User: The target is an IS110 family transposase from Pseudomonas sp. FP603.

Target sequence: MFSCAGIDVSKDSLEVWINSQGIGASFPNSASGFPVLIDWLKGFEVTRVLLEATGGYERGPMKVLQRGGFDVLRINPRRKILPRQWVIALKQTR

Starting nanobody, numbered sequentially along the chain: QVQLQESGGGLVQAGESLRLSCAASGGTSSIKSMGWFRQAPGKEREFVASILIDLEVIYAMDFVKGRFTISRDNSKNTLYLQMNSLKPEDTAVYYCAARLTSSSSYREDAFDYWGQGTQVTVSS

Modelled complex:
């Protein structure tokens, strides 16, 4: 179980990266985008999601991901680490 | 039957930009996804980016993040690839591809229709 995703949360969009595949995607931060995001992550057998807490915009996606069965880790914004770098760093510490 | 025609390729210097276009015609209402692949000399064709048309979900490989932007003009059934900060390793034939399903697969065998390709050459 080594598939992780990083999410950079904005008001209107979720920028998502899956390090094991070298691929990313941009989804609407909305009820219409969440099912597509979840299906995409499950297609890569992602189990852990790292996301940055930003102005409350993370609450919707965080709730949906947790209910979708993902292990969701909230990243402290003041660390200034890009989501893609978070995933790479975690993979290297395995 | 869907037909795809790429344009906008050419010879540019490193650091410059190019915008590729892909005009789709013939049965275009059935297209669910469009994307770009590229093939460098002696290499396998590789996925670059694609867009799921109805929600504008964008999928992209890591190597193009921050430099390439995929977009689409619904009124013209035209897919674009804006390529900035071009490097010699971006030299390749760029192919437009289309899919009739909403699959998120980035494998080339998951795409149903292909253009003829447009050459991009980036000199140092």
């Amino acid at each position: 179980m080594f598939s992780c995703a990083g999410i950079d949360v904005s008001k209107d969009s979720l920028e998502v990266w899956i390090n094991s595949q070298g691929i990313g995607a941009s989804f609407p931060n909305s009820a219409s985008g969440f099912p597509v995001l979840i299906d995409w992550l499950k297609g890569f057998e992602v189990t852990r999601v790292l996301l940055e807490a930003t102005g409350g915009y993370e609450r919707g996606p965080m709730k949906v991901l947790q209910r979708g069965g993902f292990d969701v880790l909230r990243i402290n914004p003041r660390r200034k680490i890009l989501p893609r770098q978070w995933v790479i760093a975690l993979k290297q510490t395995r | 039957q869907v037909q795809l025609q790429e344009s906008g390729g050419g010879l540019v210097q490193a650091g410059e930009s190019l915008r590729l276009s892909c005009a789709a015609s013939g049965g275009t209402s059935s297209i669910k996804s469009m994307g770009w692949f590229r093939q460098a000399p002696g290499k396998e064709r590789e996925f670059v980016a694609s867009i799921l048309i109805d929600l504008e979900v964008i999928y992209a490989m890591d190597f193009v993040k921050g430099r390439f932007t995929i977009s689409r003009d619904n009124s013209k059934n035209t897919l674009y690839l804006q390529m900035n900060s071009l490097k010699p390793e971006d030299t390749a034939v760029y192919y437009c591809a289309a899919r009739l399903t909403s699959s998120s697969s980035y494998r080339e065998d998951a795409f149903d229709y292909w253009g003829q390709g447009t050459q991009v050459t980036v000199s140092s």

Expert: Every structure here is predicted, and every verdict on binding is computed from those models rather than measured.

User: The first step combines I58R and Y59V in CDR2 with S104N in CDR3. Does it undermine what the starting design already does well?

Expert: No, it builds on it, with a large predicted gain. The binder shifts, and N104 keeps serine's contact with the target's W40 while reaching G43 and hydrogen bonding to the D39 backbone, plausibly thanks to its longer amide side chain. The smaller V59 trades the target's F27 for I23, retaining A25 and W40. R58 only grazes the G24–S26 strand, losing isoleucine's backbone hydrogen bond to S26. The binder's Y106 switches its hydrogen bond from Q21 to W40. No single mutation can take the credit, and all three carry forward as the best design so far.

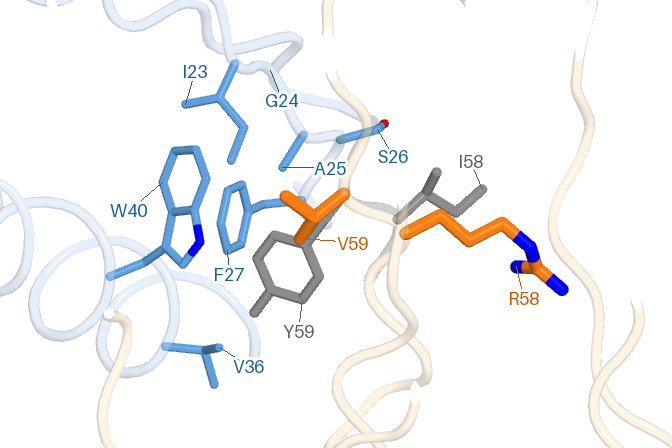
Y59V and I58R near the target's I23, A25, S26 and W40, with old side chains gray, new ones orange and target residues blue. Dashes in these pictures mark polar contacts in a single prediction; some don't hold up in repeat predictions, and the text doesn't count them.

User: Does L55R, in CDR2, compromise recognition of the target?

Expert: Yes, predicted recognition suffers badly. Arginine still touches the target's V36, as leucine does, but the binder shifts and its V59 loses the target's A25. A long, charged side chain probably makes a poorer partner for that nonpolar valine. L55 stays.

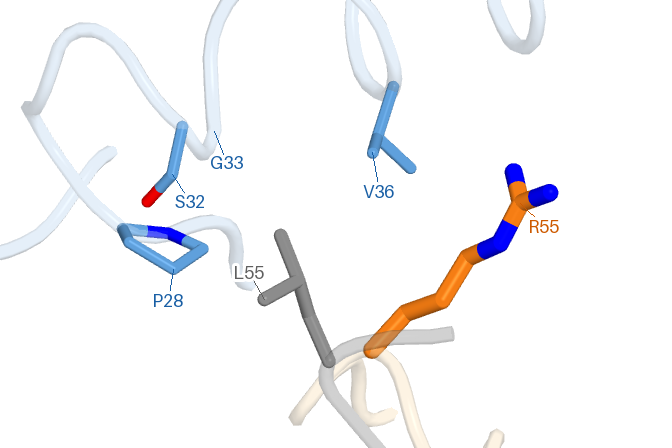
L55R beside the target's P28, S32, G33 and V36.

User: How does A110E, in CDR3, stack up against the best design so far?

Expert: Far behind it in predicted binding. A110 has no lasting contact with the target, yet with glutamate there the binder cannot be placed reliably. The contacts do not explain this, and the mutation is set aside.

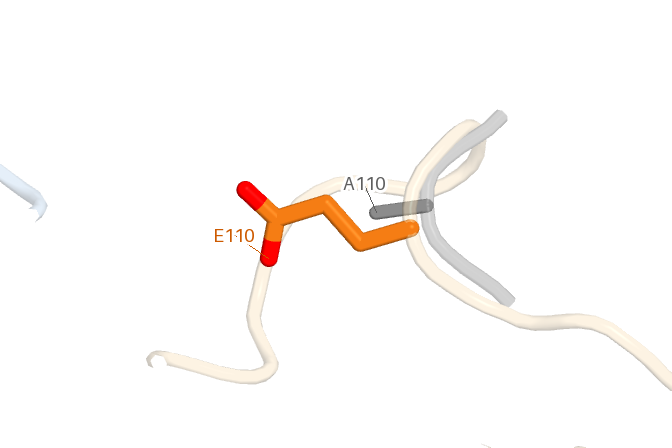
A110E overlaid on the earlier design's pose, with no target residue near enough to draw.

User: Are E56G in CDR2 and S105F in CDR3 likely to make the binder stickier?

Expert: No, it is predicted to be much less sticky. Neither original residue holds the target steadily, F105 finds no partner, and G56 merely brushes the target's S26. The binder's L52 gains V36, but its M61 loses G22, and the hydrogen bonds from N104 to D39 and Y106 to W40 disappear. The cost seems to fall on existing contacts, and the pair is dropped.

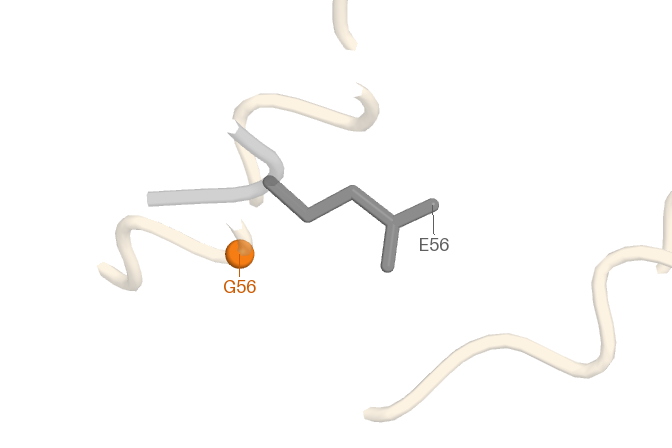
E56G, with no target residue within drawing range.

User: Does pairing S105F with Y106P in CDR3 undermine the best design so far?

Expert: Yes, severely, according to the prediction. F105 now lies against the target's G43 and F44, while P106 keeps tyrosine's contacts with I23 and F44 but gives up W40. The pose moves, separating the binder's framework residues F47 and M61 from the target's I23 and G22, respectively, and breaking N104's bond to D39. The new aromatic contact apparently does not compensate, so the pair is not kept.

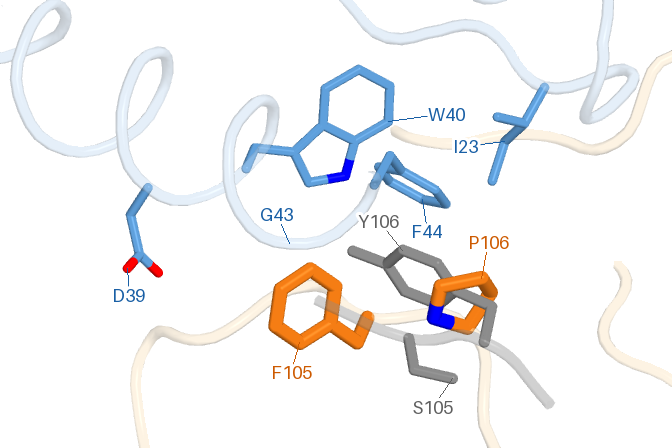
Y106P and S105F near the target's I23, W40, G43 and F44.

User: Do L52K and L55K, both in CDR2, compromise recognition?

Expert: Yes, predicted recognition falls sharply, and no dependable binding arrangement emerges. L52 ordinarily skims the target's W40, and L55 rests against V36. Charged lysines plausibly suit this greasy patch poorly, in line with L55R, though their separate effects are unknown. Both leucines remain.

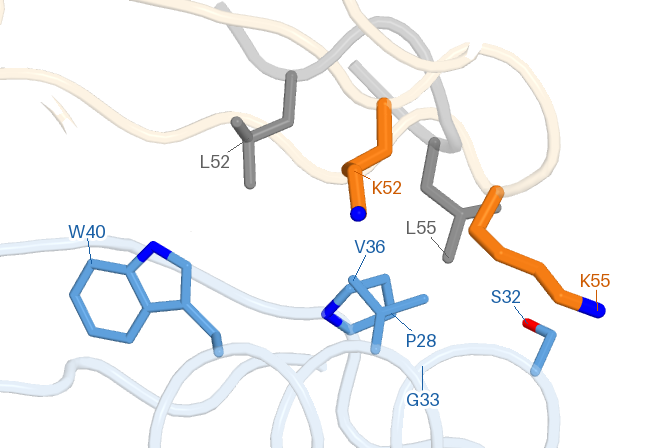
L55K and L52K near the target's P28, V36 and W40.

User: How does S105F alone compare with the best design so far?

Expert: It is predicted to fall far behind. Like serine, the phenylalanine makes no steady contact. The binder moves, its M61 and D62 lose contact with the target's G22 and W17, respectively, and N104's bond to D39 goes. In this setting the ring seems to disturb the fit without adding anything, so S105 stays.

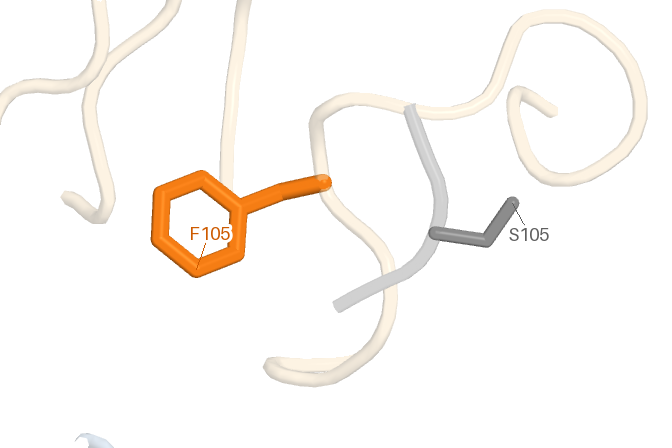
S105F with the old binder overlaid on the new pose and no target residue near enough to draw.

User: Are E56G, S105F and Y106P together likely to make it stickier?

Expert: No, the computed binding is much weaker. G56, like glutamate, stays clear of the target. F105 meets the target's W40 and G43, and P106 holds I23 and F44 without tyrosine's bond to W40. Again the binder's M61 loses G22 and N104 loses D39. Adding glycine does not rescue the CDR3 pair, and none of the three is adopted.

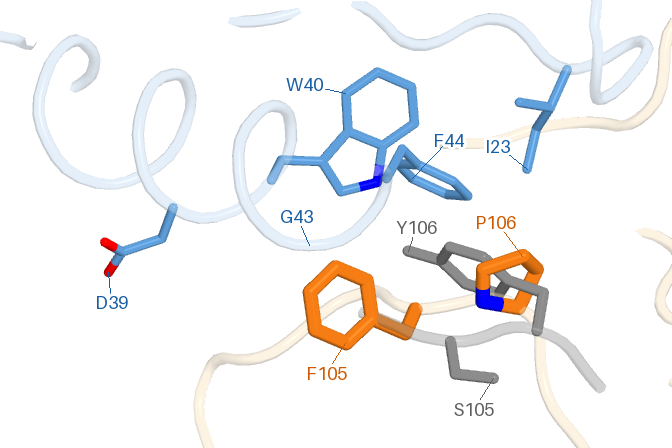
Y106P and S105F beside the target's I23, D39, W40, G43 and F44.

User: Do D54E and R58I, in CDR2, undermine the best design so far?

Expert: No, the variant keeps pace in the prediction. Position 54 makes no steady contact with either acid. I58 restores the backbone hydrogen bond to the target's S26, while the binder's V59 loses I23 and A25 and its M61 loses G22. These changes may cancel, and they suggest arginine is not essential at 58. With no gain, D54 and R58 stay.

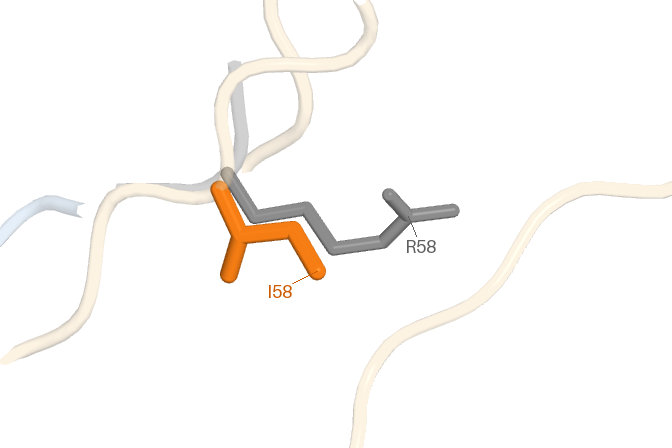
R58I, shown without target residues because none lies close enough.

User: Does R58Y in CDR2, with S102D and N104Q in CDR3, compromise recognition?

Expert: Yes, predicted recognition is far poorer, with no trustworthy pose. Beforehand, R58 only grazes the target and S102 has no steady contact, whereas N104 touches W40 and G43 and bonds to the D39 backbone. Glutamine's extra carbon might misplace that amide, but any of the three could be responsible. All are discarded.

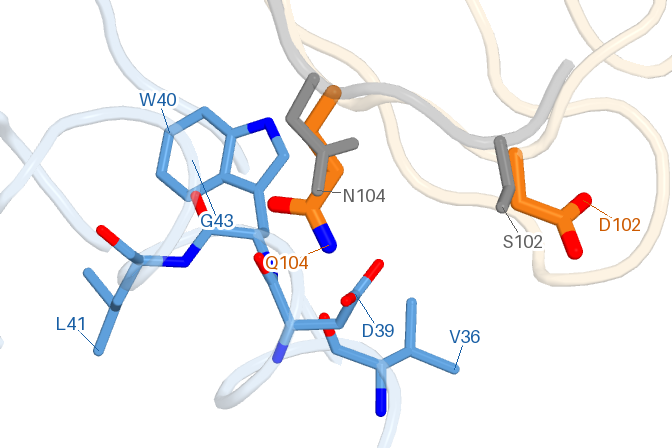
N104Q and S102D overlaid on the earlier design's pose, near the target's D39, W40 and G43.

User: How does V57Y, in CDR2, stack up on binding?

Expert: Far behind the best design so far, as modelled. V57 sits against the target's F27, and with tyrosine the placement of the whole binder becomes uncertain. A compact, nonpolar side chain probably fits here better than a large ring with a hydroxyl. Valine stays.

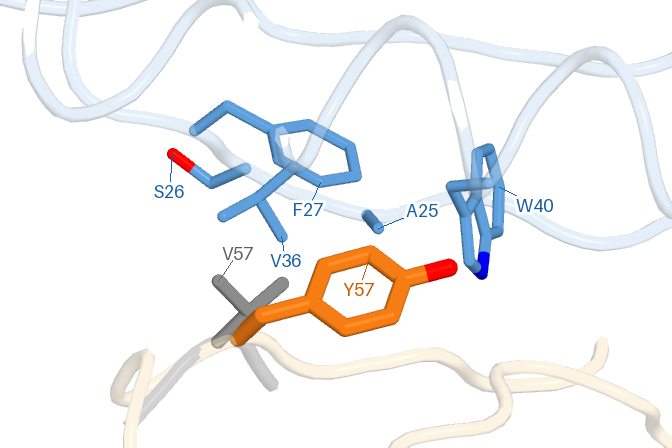
V57Y overlaid on the earlier design's pose, near the target's A25, F27, V36 and W40.

User: Are V57W and Y106V likely to make the binder stickier?

Expert: No, it is expected to be far less sticky, and it finds no convincing pose. Tryptophan puts still more bulk where valine meets the target's F27, while V106 removes the ring that touches I23, W40 and F44. Crowding at 57 would agree with V57Y, but the effects cannot be separated. Neither is kept.

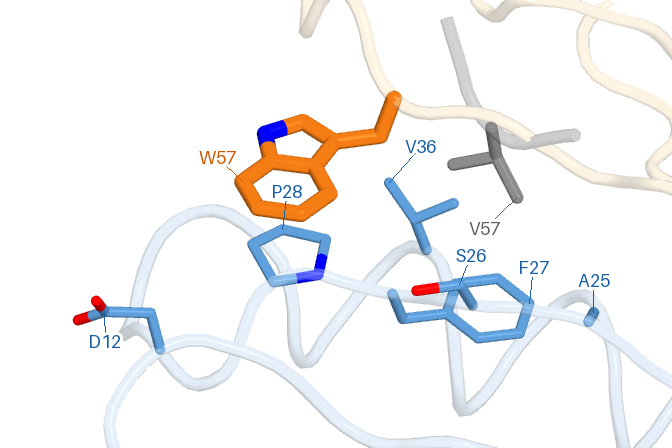
V57W near the target's A25, S26, F27, P28 and V36.

User: Does Y106F undermine what the best design so far does well?

Expert: Yes, the predicted loss is large, and the pose becomes unreliable. Y106 touches the target's I23, W40 and F44 and hydrogen bonds to W40. Phenylalanine lacks only the hydroxyl, so that group may help seat an aromatic ring here, although this need not apply to other side chain shapes. Y106 remains.

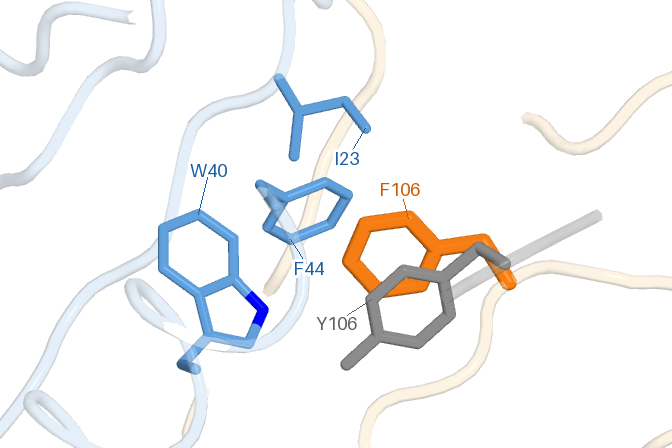
Y106F beside the target's I23, W40 and F44.

User: Do V57T in CDR2 and S102G in CDR3 compromise recognition?

Expert: Yes, heavily in the prediction, leaving no well-defined complex. Threonine matches valine's size but brings a hydroxyl to the nonpolar contact with the target's F27. Glycine replaces a serine with no steady contact and could loosen the loop. Either might be the cause, and both are dropped.

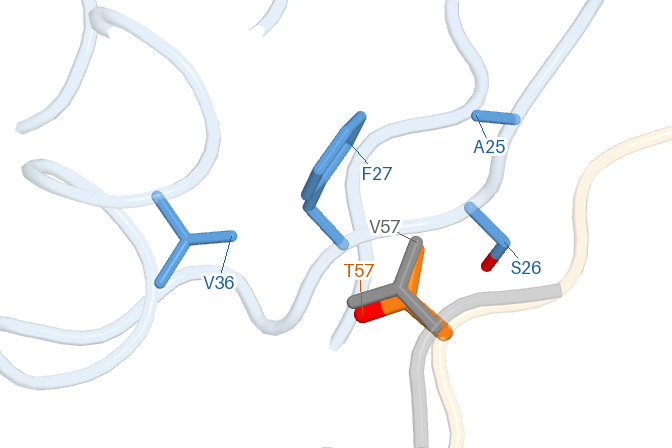
V57T near the target's A25, S26, F27 and V36.

User: How does the variant with L55Y, V57P and N104R compare?

Expert: Its predicted binding is far behind, with no settled pose. It alters the residues touching the target's V36, F27 and D39 all at once. Proline could distort the CDR2 strand, and arginine differs greatly from the short amide that bonds to D39's backbone, but no single cause is isolated. The best design so far is unchanged.

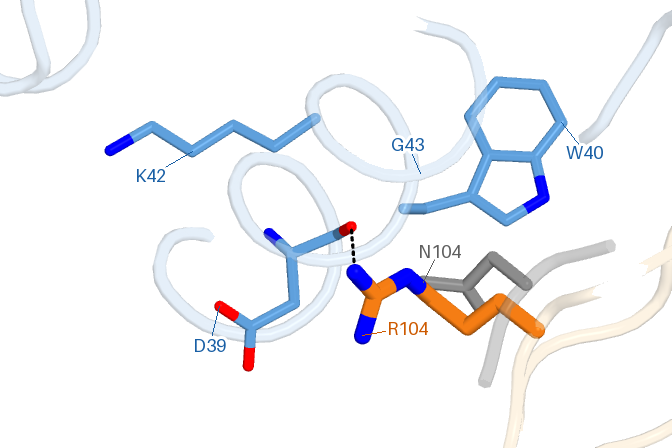
N104R near the target's D39, W40, K42 and G43.

User: Is Y106P by itself likely to make the binder stickier?

Expert: Yes, it is predicted to be stickier. Proline retains the target's I23 and F44 while giving up tyrosine's contact and hydrogen bond with W40. The binder's N104 trades its bond to D39 for a backbone hydrogen bond with W40, and M61 loses G22. Since phenylalanine fares poorly here, being nonpolar is not enough; proline's compact, rigid ring may set the loop in a favorable shape. This becomes the best design so far.

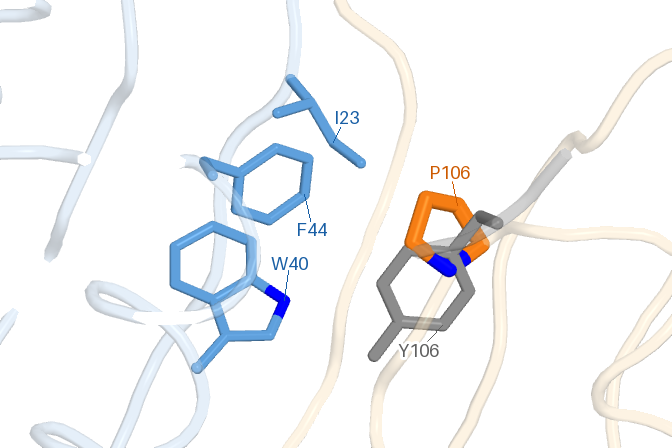
Y106P against the target's I23, W40 and F44.

User: Do S105F and A110E, added to that design, undermine it?

Expert: No, they build on it, improving predicted binding, and both are kept. Where serine has no steady contact, F105 spans the target's W40, G43 and F44, a surface well suited to an aromatic ring. Meanwhile the binder's F47 loses I23, and V59 and N104 no longer nestle against W40. E110, like alanine, holds nothing on the target. Yet this variant differs from the poorly performing S105F and Y106P pair only by A110E, so the glutamate matters here despite hurting on its own. It may influence the loop's shape, but the contacts do not show how.

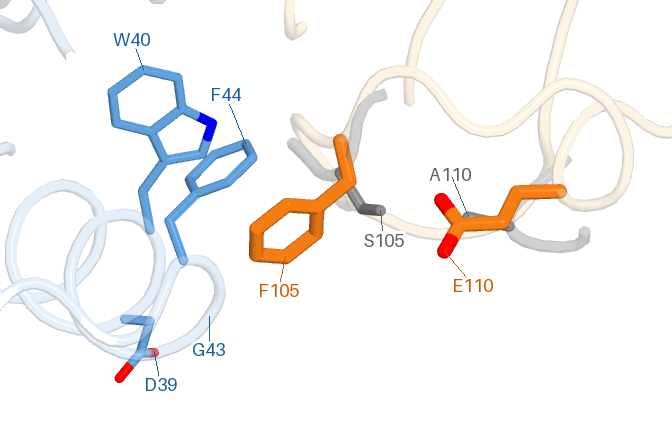
S105F and A110E, with the target's D39, W40, G43 and F44.

User: Which design is best overall, and what does this target want from a binder?

Expert: The best carries I58R, Y59V, S104N, S105F, Y106P and A110E. Its modelled interface is confident, and its predicted binding is far better than that of the starting design.

Final sequence: QVQLQESGGGLVQAGESLRLSCAASGGTSSIKSMGWFRQAPGKEREFVASILIDLEVRVAMDFVKGRFTISRDNSKNTLYLQMNSLKPEDTAVYYCAARLTSSNFPREDEFDYWGQGTQVTVSS

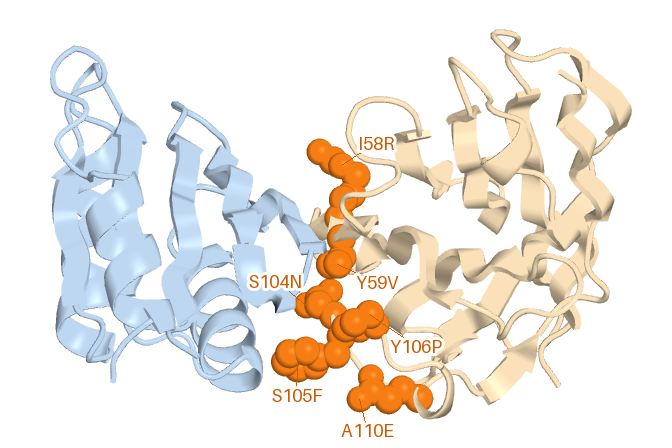
The whole final complex, with the target pale blue, the binder pale orange and side chains that differ from the start as orange spheres.

The predictions favor a binder that pairs with the target's exposed strand and covers the nonpolar surface beside it. The binder's R58, A60 and D62 form backbone hydrogen bonds with the target's S26, G24 and G22, so strand geometry probably matters more than charge there. M61 and D62 also contact I23 and W17, respectively.

Alongside that strand, the favored side chains are modest in size and nonpolar: V57 against the target's F27, V59 against I23 and A25, and L55 against P28 and S32. In CDR3, the predictions favor N104 with its backbone hydrogen bond to W40, an aromatic F105 across W40, G43 and F44, and a rigid P106 against I23 and F44.

They disfavor positive charge at 55, phenylalanine at 106 and every tested variant that replaces V57. F105 and E110 are favored only together, in the presence of P106, so avoid carrying either into a design alone.